The target is the U-box domain of U-box domain-containing protein 12 from Oryza sativa subsp. japonica.

Target sequence, whose residues are named without a prefix: IIPDEFRCPISLELMQDPVIVSSGQTYERSCIQKWLDSGHKTCPKTQQPLSHTSLTPNFVLKSLISQWCEANGIE

Starting antibody Fv, numbered sequentially along its heavy (H:) and light (L:) chains: VH: QVQLVQSGAEVKKPGASVKVSCKASGYTFTHHNIHWVRQAPGQGLEWMGYIDPGNGSTKYNEKFKGKATMTSDTSASTAYMELSSLRSDDTAVYYCARRYNLTTGLLYWGQGTTVTVSS VL: DIVMTQSPSTLSASVGDRVTITCKASQSVSTDLAWYQQKPGKAPKLLISDADDLESGVPSRFSGSGSGTEFTLTISSLQPDDFATYFCQQSHDLPTTFGQGTKLEIK

Modelled complex:
């Protein structure tokens, strides 16, 4: 059972490269990049405008996911 | 599995209000927005807005601001939409719906609630 | 608001026909376009997301194409179960908007 906080809100899959958008939400990089490349300038979850489109790695969450994966025998 | 079950049909007089419920099951209620869509008799579909049950925030189609109020009760896994000051042109089927994820259309739909406003 | 215009409004066809329904947006919606099927007394059923992504369980005779302002839904070989009303929906901008619908009638 994958914790919901480790799943991308777009794909519902375990995140490999979690990134933070300007709204504070975290997504899988490839998923949110596709969203932005389609011409969207909004946060997918809130649908509110993003102040910028830069994606910031969420290293804390990535570490937590990695620890969870090791504890559960998942790559 | 994911289910959205709506309250039953309502017949109201002009000027009254109605509150439609949408009970969710089969997923974590606070993790997905609940959208509301209306369909007047013989007409197309209109998006009314959504609520994020995780924090209570809402986004309304401007057309329905002042007419519709969307709320939720996380302890009951239920979203609500109240329509105020009902008029005959509010007669419609009202659906709640949810996306599969944020990149898909609306995959999961309630069965619809018919609201009839007549004198 | 982005206006979605479907054509035709009504389409009559026979079982086995190839049918095409068009949806035009008043401004670009990239590929943020969904297609729905609706039968009388039922909620809409999602057929296609993101212009061309067929939803799980939807027969392969359904396909979608397009980007920007013009999109099509194609049924390659019409079956009796396919007569219904079809709607497109853009999700590029809020408010998300639907086309007015195309009623597909079987001759």
């Amino acid at each position: 059972i994958i914790p919901d906080e480790f799943r991308c809100p777009i794909s519902l899959e375990l995140m490999q490269d979690p990134v933070i958008v300007s709204s504070g939400q975290t997504y899988e990089r490839s998923c949110i990049q596709k969203w932005l490349d389609s011409g969207h300038k909004t946060c997918p979850k809130t649908q509110q405008p993003l102040s910028h489109t830069s994606l910031t790695p969420n290293f804390v969450l990535k570490s937590l996911i990695s620890q969870w994966c090791e504890a559960n025998g998942i790559e | 599995q994911v289910q959205l079950v709506q309250s039953g049909a309502e017949v109201k007089k002009p000027g009254a209000s109605v509150k439609v419920s949408c009970k969710a099951s089969g997923y974590t209620f606070t993790h997905h927005n609940i959208h509301w869509v209306r369909q007047a008799p013989g007409q197309g579909l209109e998006w009314m807005g959504y609520i994020d049950p995780g924090n209570g925030s809402t986004k309304y189609n401007e057309k329905f601001k002042g007419k519709a109020t969307m709320t939720s009760d996380t302890s009951a896994s239920t979203a609500y939409m109240e329509l105020s000051s009902l008029r005959s042109d509010d007669t419609a089927v009202y659906y709640c719906a949810r996306r599969y994820n944020l990149t898909t259309g609306l995959l999961y739909w309630g069965q619809g609630t018919t609201v009839t406003v007549s004198s | 608001d982005i206006v979605m215009t479907q054509s035709p409004s009504t389409l009559s066809a026979s079982v086995g026909d190839r049918v095409t329904i068009t949806c035009k947006a008043s401004q670009s919606v990239s590929t943020d376009l969904a297609w729905y099927q609706q039968k009388p007394g039922k909620a809409p059923k999602l057929l296609i997301s993101d212009a061309d992504d067929l939803e799980s369980g939807v027969p392969s005779r359904f396909s979608g194409s397009g980007s920007g302002t013009e999109f099509t839904l194609t049924i390659s070989s019409l079956q009796p179960d396919d007569f219904a009303t079809y709607f497109c929906q853009q999700s590029h901008d809020l408010p998300t908007t639907f086309g007015q619908g195309t009623k597909l009638e079987i001759k």

All structures and binding outcomes here are computed predictions, and none comes from an assay.

The first trial puts arginine in place of H:His31 in CDR-H1 and aspartate in place of L:Ser30 in CDR-L1. The starting antibody has no reliable placement on the target, so the old contacts are unknown. Computed binding stays about level and the pose remains uncertain, leaving the start as the working design.

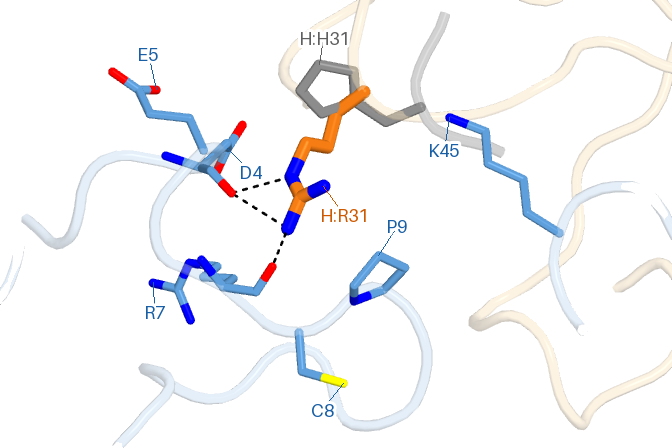
Arginine (orange) in place of H:His31 (gray), with target residues in blue, including Asp4, Glu5 and Arg7. Throughout, dashed lines are the polar contacts of just the one model drawn; the discussion ignores those that don't recur across predictions.

Aspartate in place of L:Ser30 is then tried alone, and computed binding goes down. No dependable pose explains why, though the arginine may have offset this cost in the first trial.

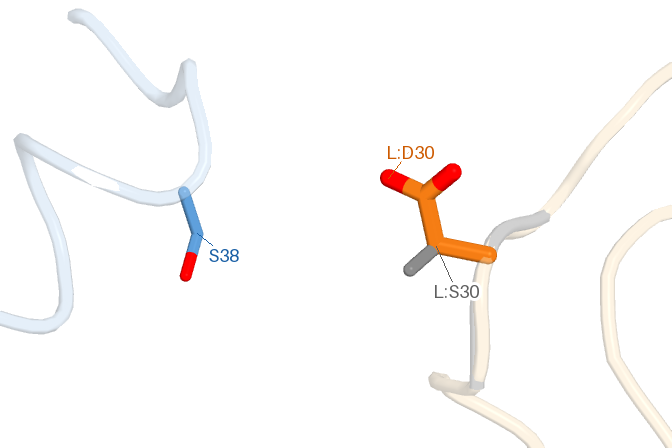
Aspartate in place of L:Ser30, with target Ser38 and the old binder overlaid on the new pose.

Next come asparagine in place of H:His31 and tryptophan in place of H:Leu102 in CDR-H3. The pair is predicted to bind worse. The complex is still unresolved, and neither edit can be singled out.

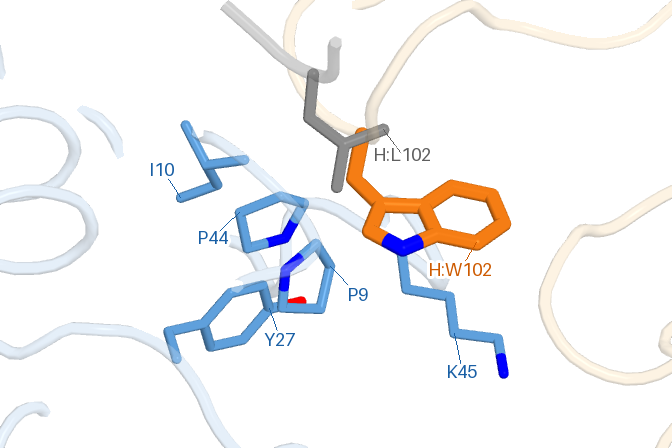
Tryptophan in place of H:Leu102, with target Pro9, Ile10, Tyr27, Pro44 and Lys45.

Glutamine in place of L:Asp32 in CDR-L1 is combined with serine in place of L:His92 in CDR-L3. This is a poorer predicted binder, again without contacts firm enough to interpret.

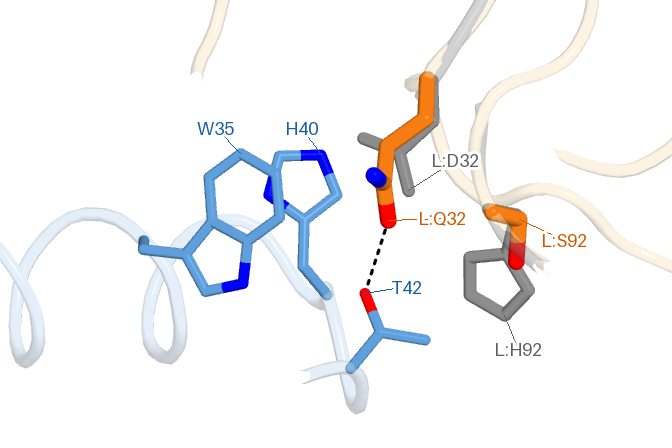
Glutamine in place of L:Asp32 and serine in place of L:His92, with target Trp35, His40 and Thr42 and the old binder overlaid.

Isoleucine in place of H:Leu102 accompanies aspartate in place of L:Ser30. Computed binding falls, with no settled pose. Since the aspartate is unfavorable alone, this says little about isoleucine.

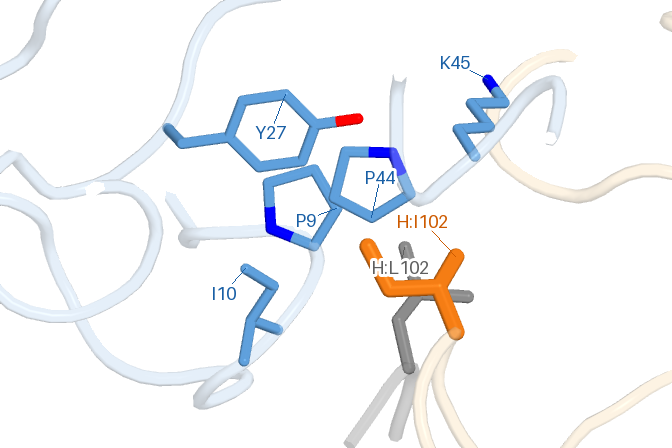
Isoleucine in place of H:Leu102, with target Pro9, Ile10, Pro44 and Lys45.

Glutamine in place of L:Asp32, now by itself, is predicted to diminish binding. The lost charge may matter, but the placement is too uncertain to tell.

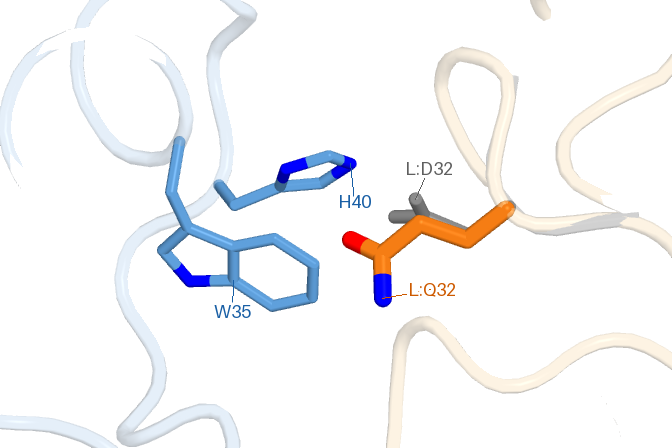
Glutamine in place of L:Asp32, with target Trp35 and His40 and the old binder overlaid.

Arginine in place of H:His31 returns, alongside leucine in place of L:Ser30. This variant is predicted to bind far better and becomes the working design. In a now well-defined pose, H:Arg31 lies against Asp4 and hydrogen bonds to the backbones of Asp4 and Arg7, while L:Leu30 rests on the target loop at Gly39 and His40. Only L:30 differs from the first trial, so leucine clearly outdoes aspartate here, probably by offering that loop a nonpolar surface. Arginine's share of the gain is not isolated.

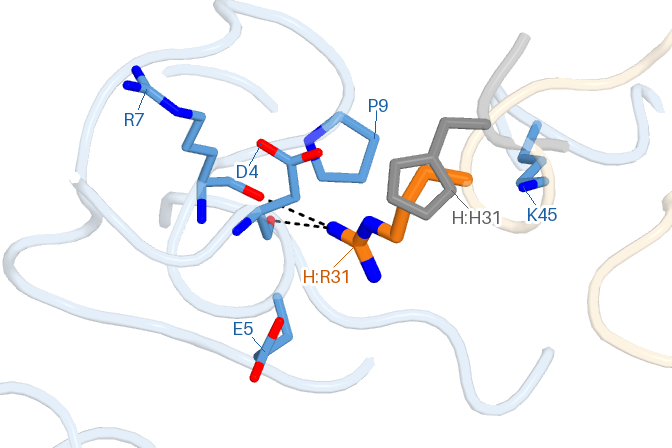
Arginine in place of H:His31, with target Asp4, Glu5 and Arg7.

In CDR-L3, tryptophan goes in place of L:Thr96, which has no consistent target contact. Computed binding goes up, and the edit is kept. L:Trp96 packs against Gln47 and hydrogen bonds to it, and the backbone of L:His92 gains a bond to the same glutamine. The larger side chain apparently spans a gap that threonine cannot.

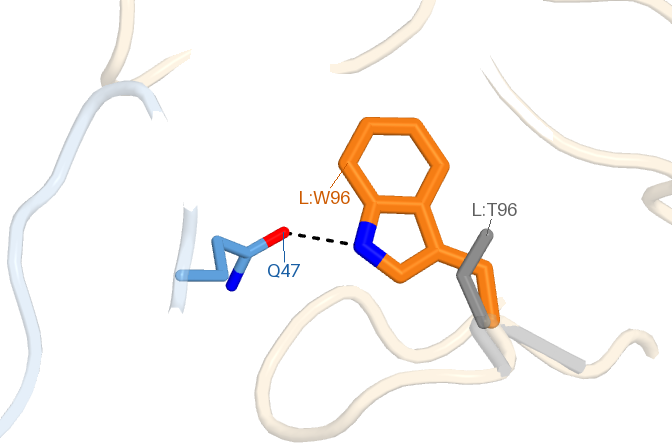
Tryptophan in place of L:Thr96, with target Gln47.

The same loop receives tyrosine in place of L:Leu94, which leans on Gln47. The result is a far poorer predicted binder. Tyrosine adds a hydrogen bond to Gln47, and H:Arg31 gains a salt bridge with Asp4, but the bonds from H:Arg31 to the Arg7 backbone and from H:Asn33 to the Lys45 backbone disappear. The bulky ring may shift the whole antibody, costing more than it adds.

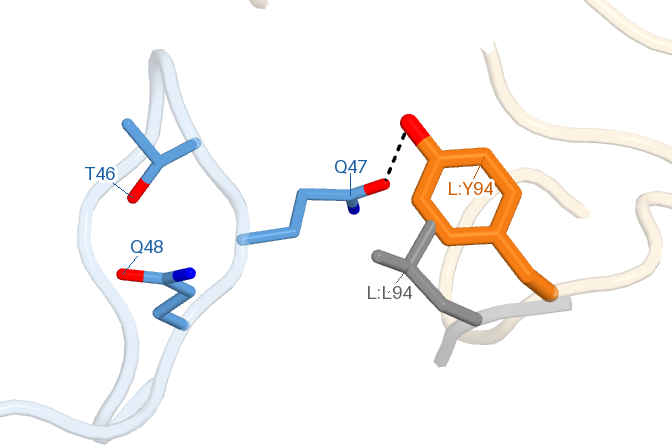
Tyrosine in place of L:Leu94, with target Thr46, Gln47 and Gln48.

Asparagine is tried in place of L:His92, whose backbone bonds to Gln47. Predicted binding hardly moves, so histidine stays. The asparagine only grazes His40 and Gln47, while H:Arg31 picks up contact with Glu5. The lost backbone bond seems to contribute little.

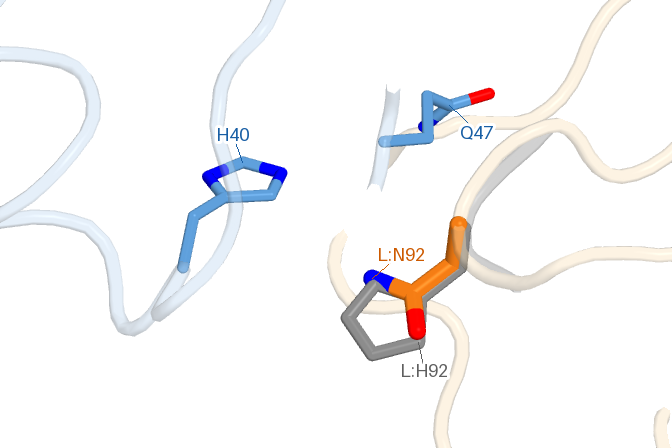
Asparagine in place of L:His92, with target His40 and Gln47.

Lysine in place of H:Arg31 is paired with isoleucine in place of H:Tyr50 in CDR-H2. The arginine bonds to the Asp4 and Arg7 backbones, and the tyrosine covers Thr46 and bonds to its backbone. Together the edits are predicted to diminish binding. Lysine keeps only the packing against Asp4, and isoleucine makes no lasting contact. Losing hydrogen bonds to the target's main chain is the likely cost, though it cannot be divided between the edits.

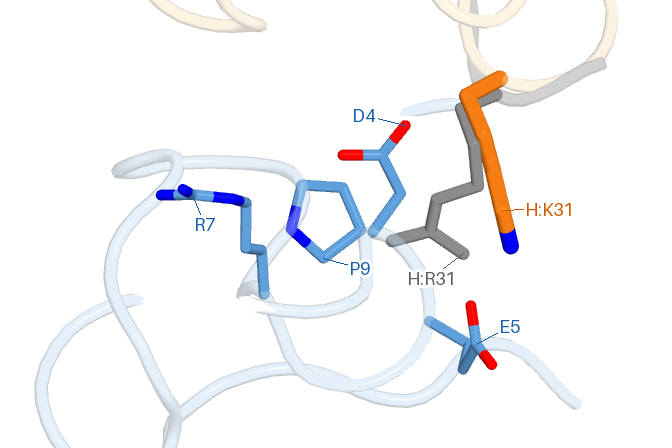
Lysine in place of H:Arg31, with target Asp4, Glu5, Arg7 and Pro9.

Valine goes in place of H:Leu102, which sits among Pro9, Ile10, Pro44 and Lys45 from two target loops. The edit is predicted to boost binding and joins the working design. Valine retains those neighbors and adds a main-chain hydrogen bond with Pro9. H:Thr103 now meets Ile10 and Trp35, although L:His92 loses its bond to Gln47. A shorter hydrophobic side chain probably lets CDR-H3 settle closer.

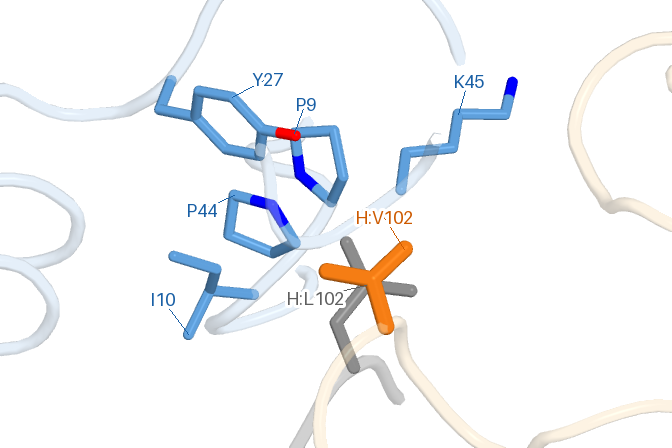
Valine in place of H:Leu102, with target Pro9, Ile10, Pro44 and Lys45.

On this background, tyrosine is again put in place of L:Leu94, which still contacts Gln47. Computed binding drops. The ring now touches Thr46 as well and bonds to its backbone, but H:Asn33 lets go of Lys45. Both tyrosine variants lose that hydrogen bond, suggesting that bulk here disturbs the seating of the heavy chain.

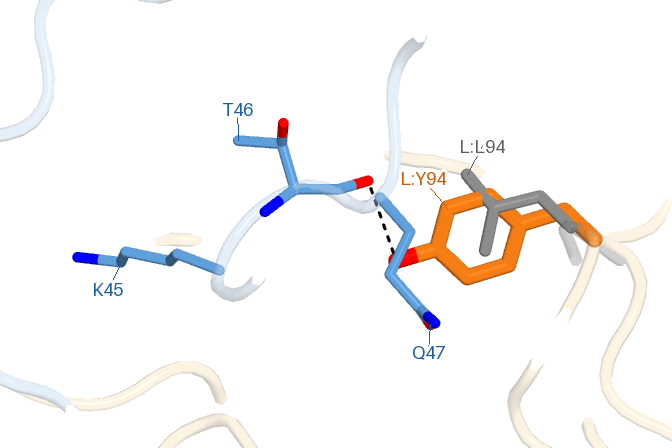
Tyrosine in place of L:Leu94, with target Lys45, Thr46 and Gln47.

Histidine is put in place of L:Asp32, which lies against His40 and hydrogen bonds to it. This variant is predicted to bind far worse. Histidine keeps both interactions and also reaches Trp35, so local contacts do not explain the drop. A carboxylate may be the better partner for His40, and packing is lost elsewhere, including H:Thr28 on Asp4 and L:Trp96 on Gln47.

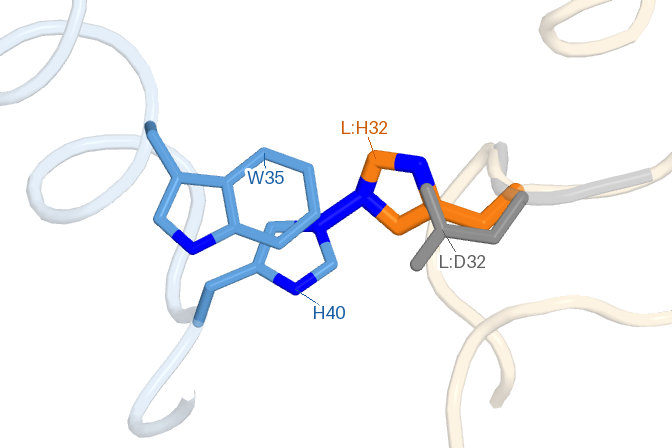
Histidine in place of L:Asp32, with target Trp35 and His40.

Another trial combines lysine in place of H:Tyr100, which rests on Leu12 from CDR-H3, with tyrosine in place of L:His92, now only brushing His40 and Gln47. Computed binding is essentially unchanged, and neither edit is kept. Lysine largely gives up Leu12, whereas the new tyrosine packs against His40, so a loss and a gain may cancel.

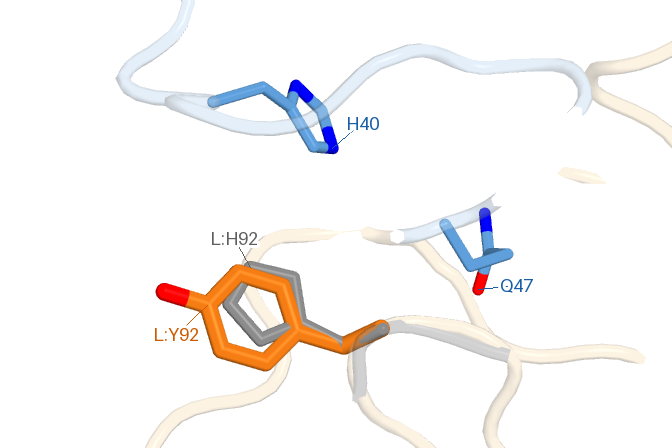
Tyrosine in place of L:His92, with target His40 and Gln47.

Phenylalanine in place of H:Asn101 comes with threonine in place of L:Ser91. The asparagine, in CDR-H3, contacts Ile10 and Leu12 and bonds to the Ile10 backbone; the serine, in CDR-L3, scarcely reaches Gln47. The combination is a poorer predicted binder. Phenylalanine lies against Pro9 and Leu12, but its ring cannot supply the hydrogen bond, and threonine remains marginal. That makes H:101 the likelier cause, though no variant isolates it.

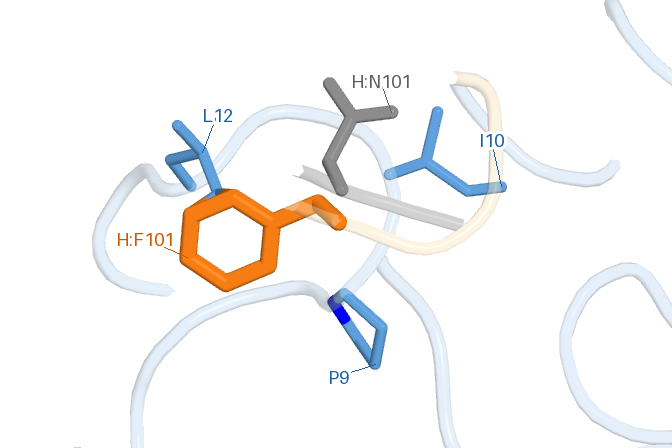
Phenylalanine in place of H:Asn101, with target Pro9, Ile10 and Leu12.

Leucine is tried in place of L:Trp96, the packing and hydrogen-bonding partner of Gln47. The variant is predicted to bind about as well, and tryptophan stays. Leucine hardly meets Gln47, but H:Arg99 gains a bond to the Pore of the interface at the Pro44 backbone, which may compensate.

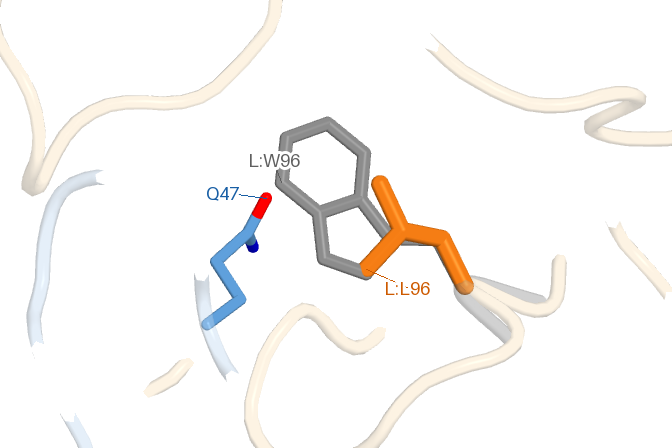
Leucine in place of L:Trp96, with target Gln47.

Histidine in place of H:Lys59, a CDR-H2 residue lying along Gln48, is paired with asparagine in place of L:Ser91, at the fringe of Gln47. Computed binding holds steady, and the working design is unchanged. Histidine trades packing for a hydrogen bond to Gln48, apparently an even exchange, while asparagine stays peripheral.

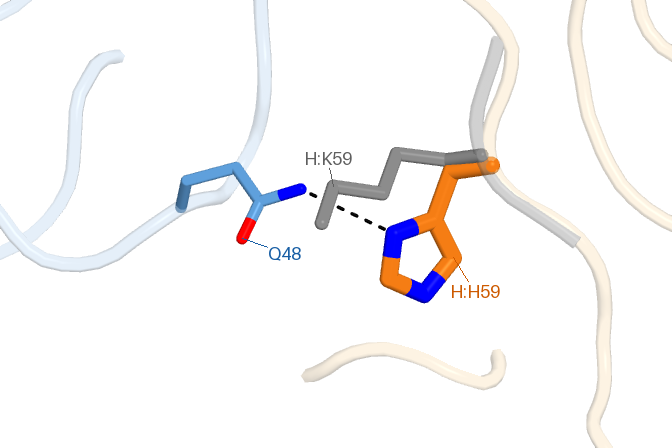
Histidine in place of H:Lys59, with target Gln48.

The best design of the series carries H:Arg31, H:Val102, L:Leu30 and L:Trp96. It has a confidently modelled interface and is predicted to bind far better than the start.

Its sequence: VH: QVQLVQSGAEVKKPGASVKVSCKASGYTFTRHNIHWVRQAPGQGLEWMGYIDPGNGSTKYNEKFKGKATMTSDTSASTAYMELSSLRSDDTAVYYCARRYNVTTGLLYWGQGTTVTVSS VL: DIVMTQSPSTLSASVGDRVTITCKASQSVLTDLAWYQQKPGKAPKLLISDADDLESGVPSRFSGSGSGTEFTLTISSLQPDDFATYFCQQSHDLPWTFGQGTKLEIK

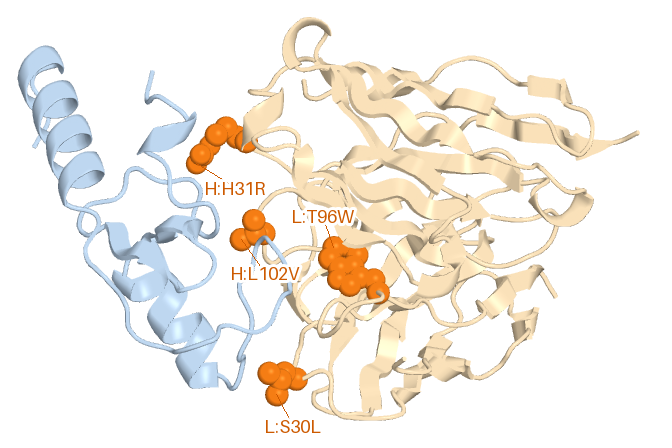
The final complex, with the target pale blue, the binder pale orange and side chains that differ from the start as orange spheres.

The predictions favor a binder that combines compact packing with hydrogen bonds to the target's exposed backbone. In CDR-H3, that means a small hydrophobic residue at H:102 against Pro9, Ile10, Pro44 and Lys45, with H:Asn101 bonding to Ile10. Around it, H:Arg31, H:Asn33 and H:Tyr50 reach the backbones of Asp4, Lys45 and Thr46, respectively, and H:Asp52 forms a salt bridge with Lys45. On the light chain, the models prefer nonpolar leucine at L:30 and acidic aspartate at L:32 around His40, and leucine at L:94 beside Gln47. Tryptophan is favored over threonine at L:96, though leucine does about as well in the final background.

The predictions argue against aspartate at L:30, glutamine or histidine at L:32 and tyrosine at L:94, and more tentatively against giving up the backbone bonds made by H:31, H:50 and H:101. Positions L:92 and H:59 look more tolerant. An added local contact is no guarantee of better computed binding when contacts elsewhere are lost with it.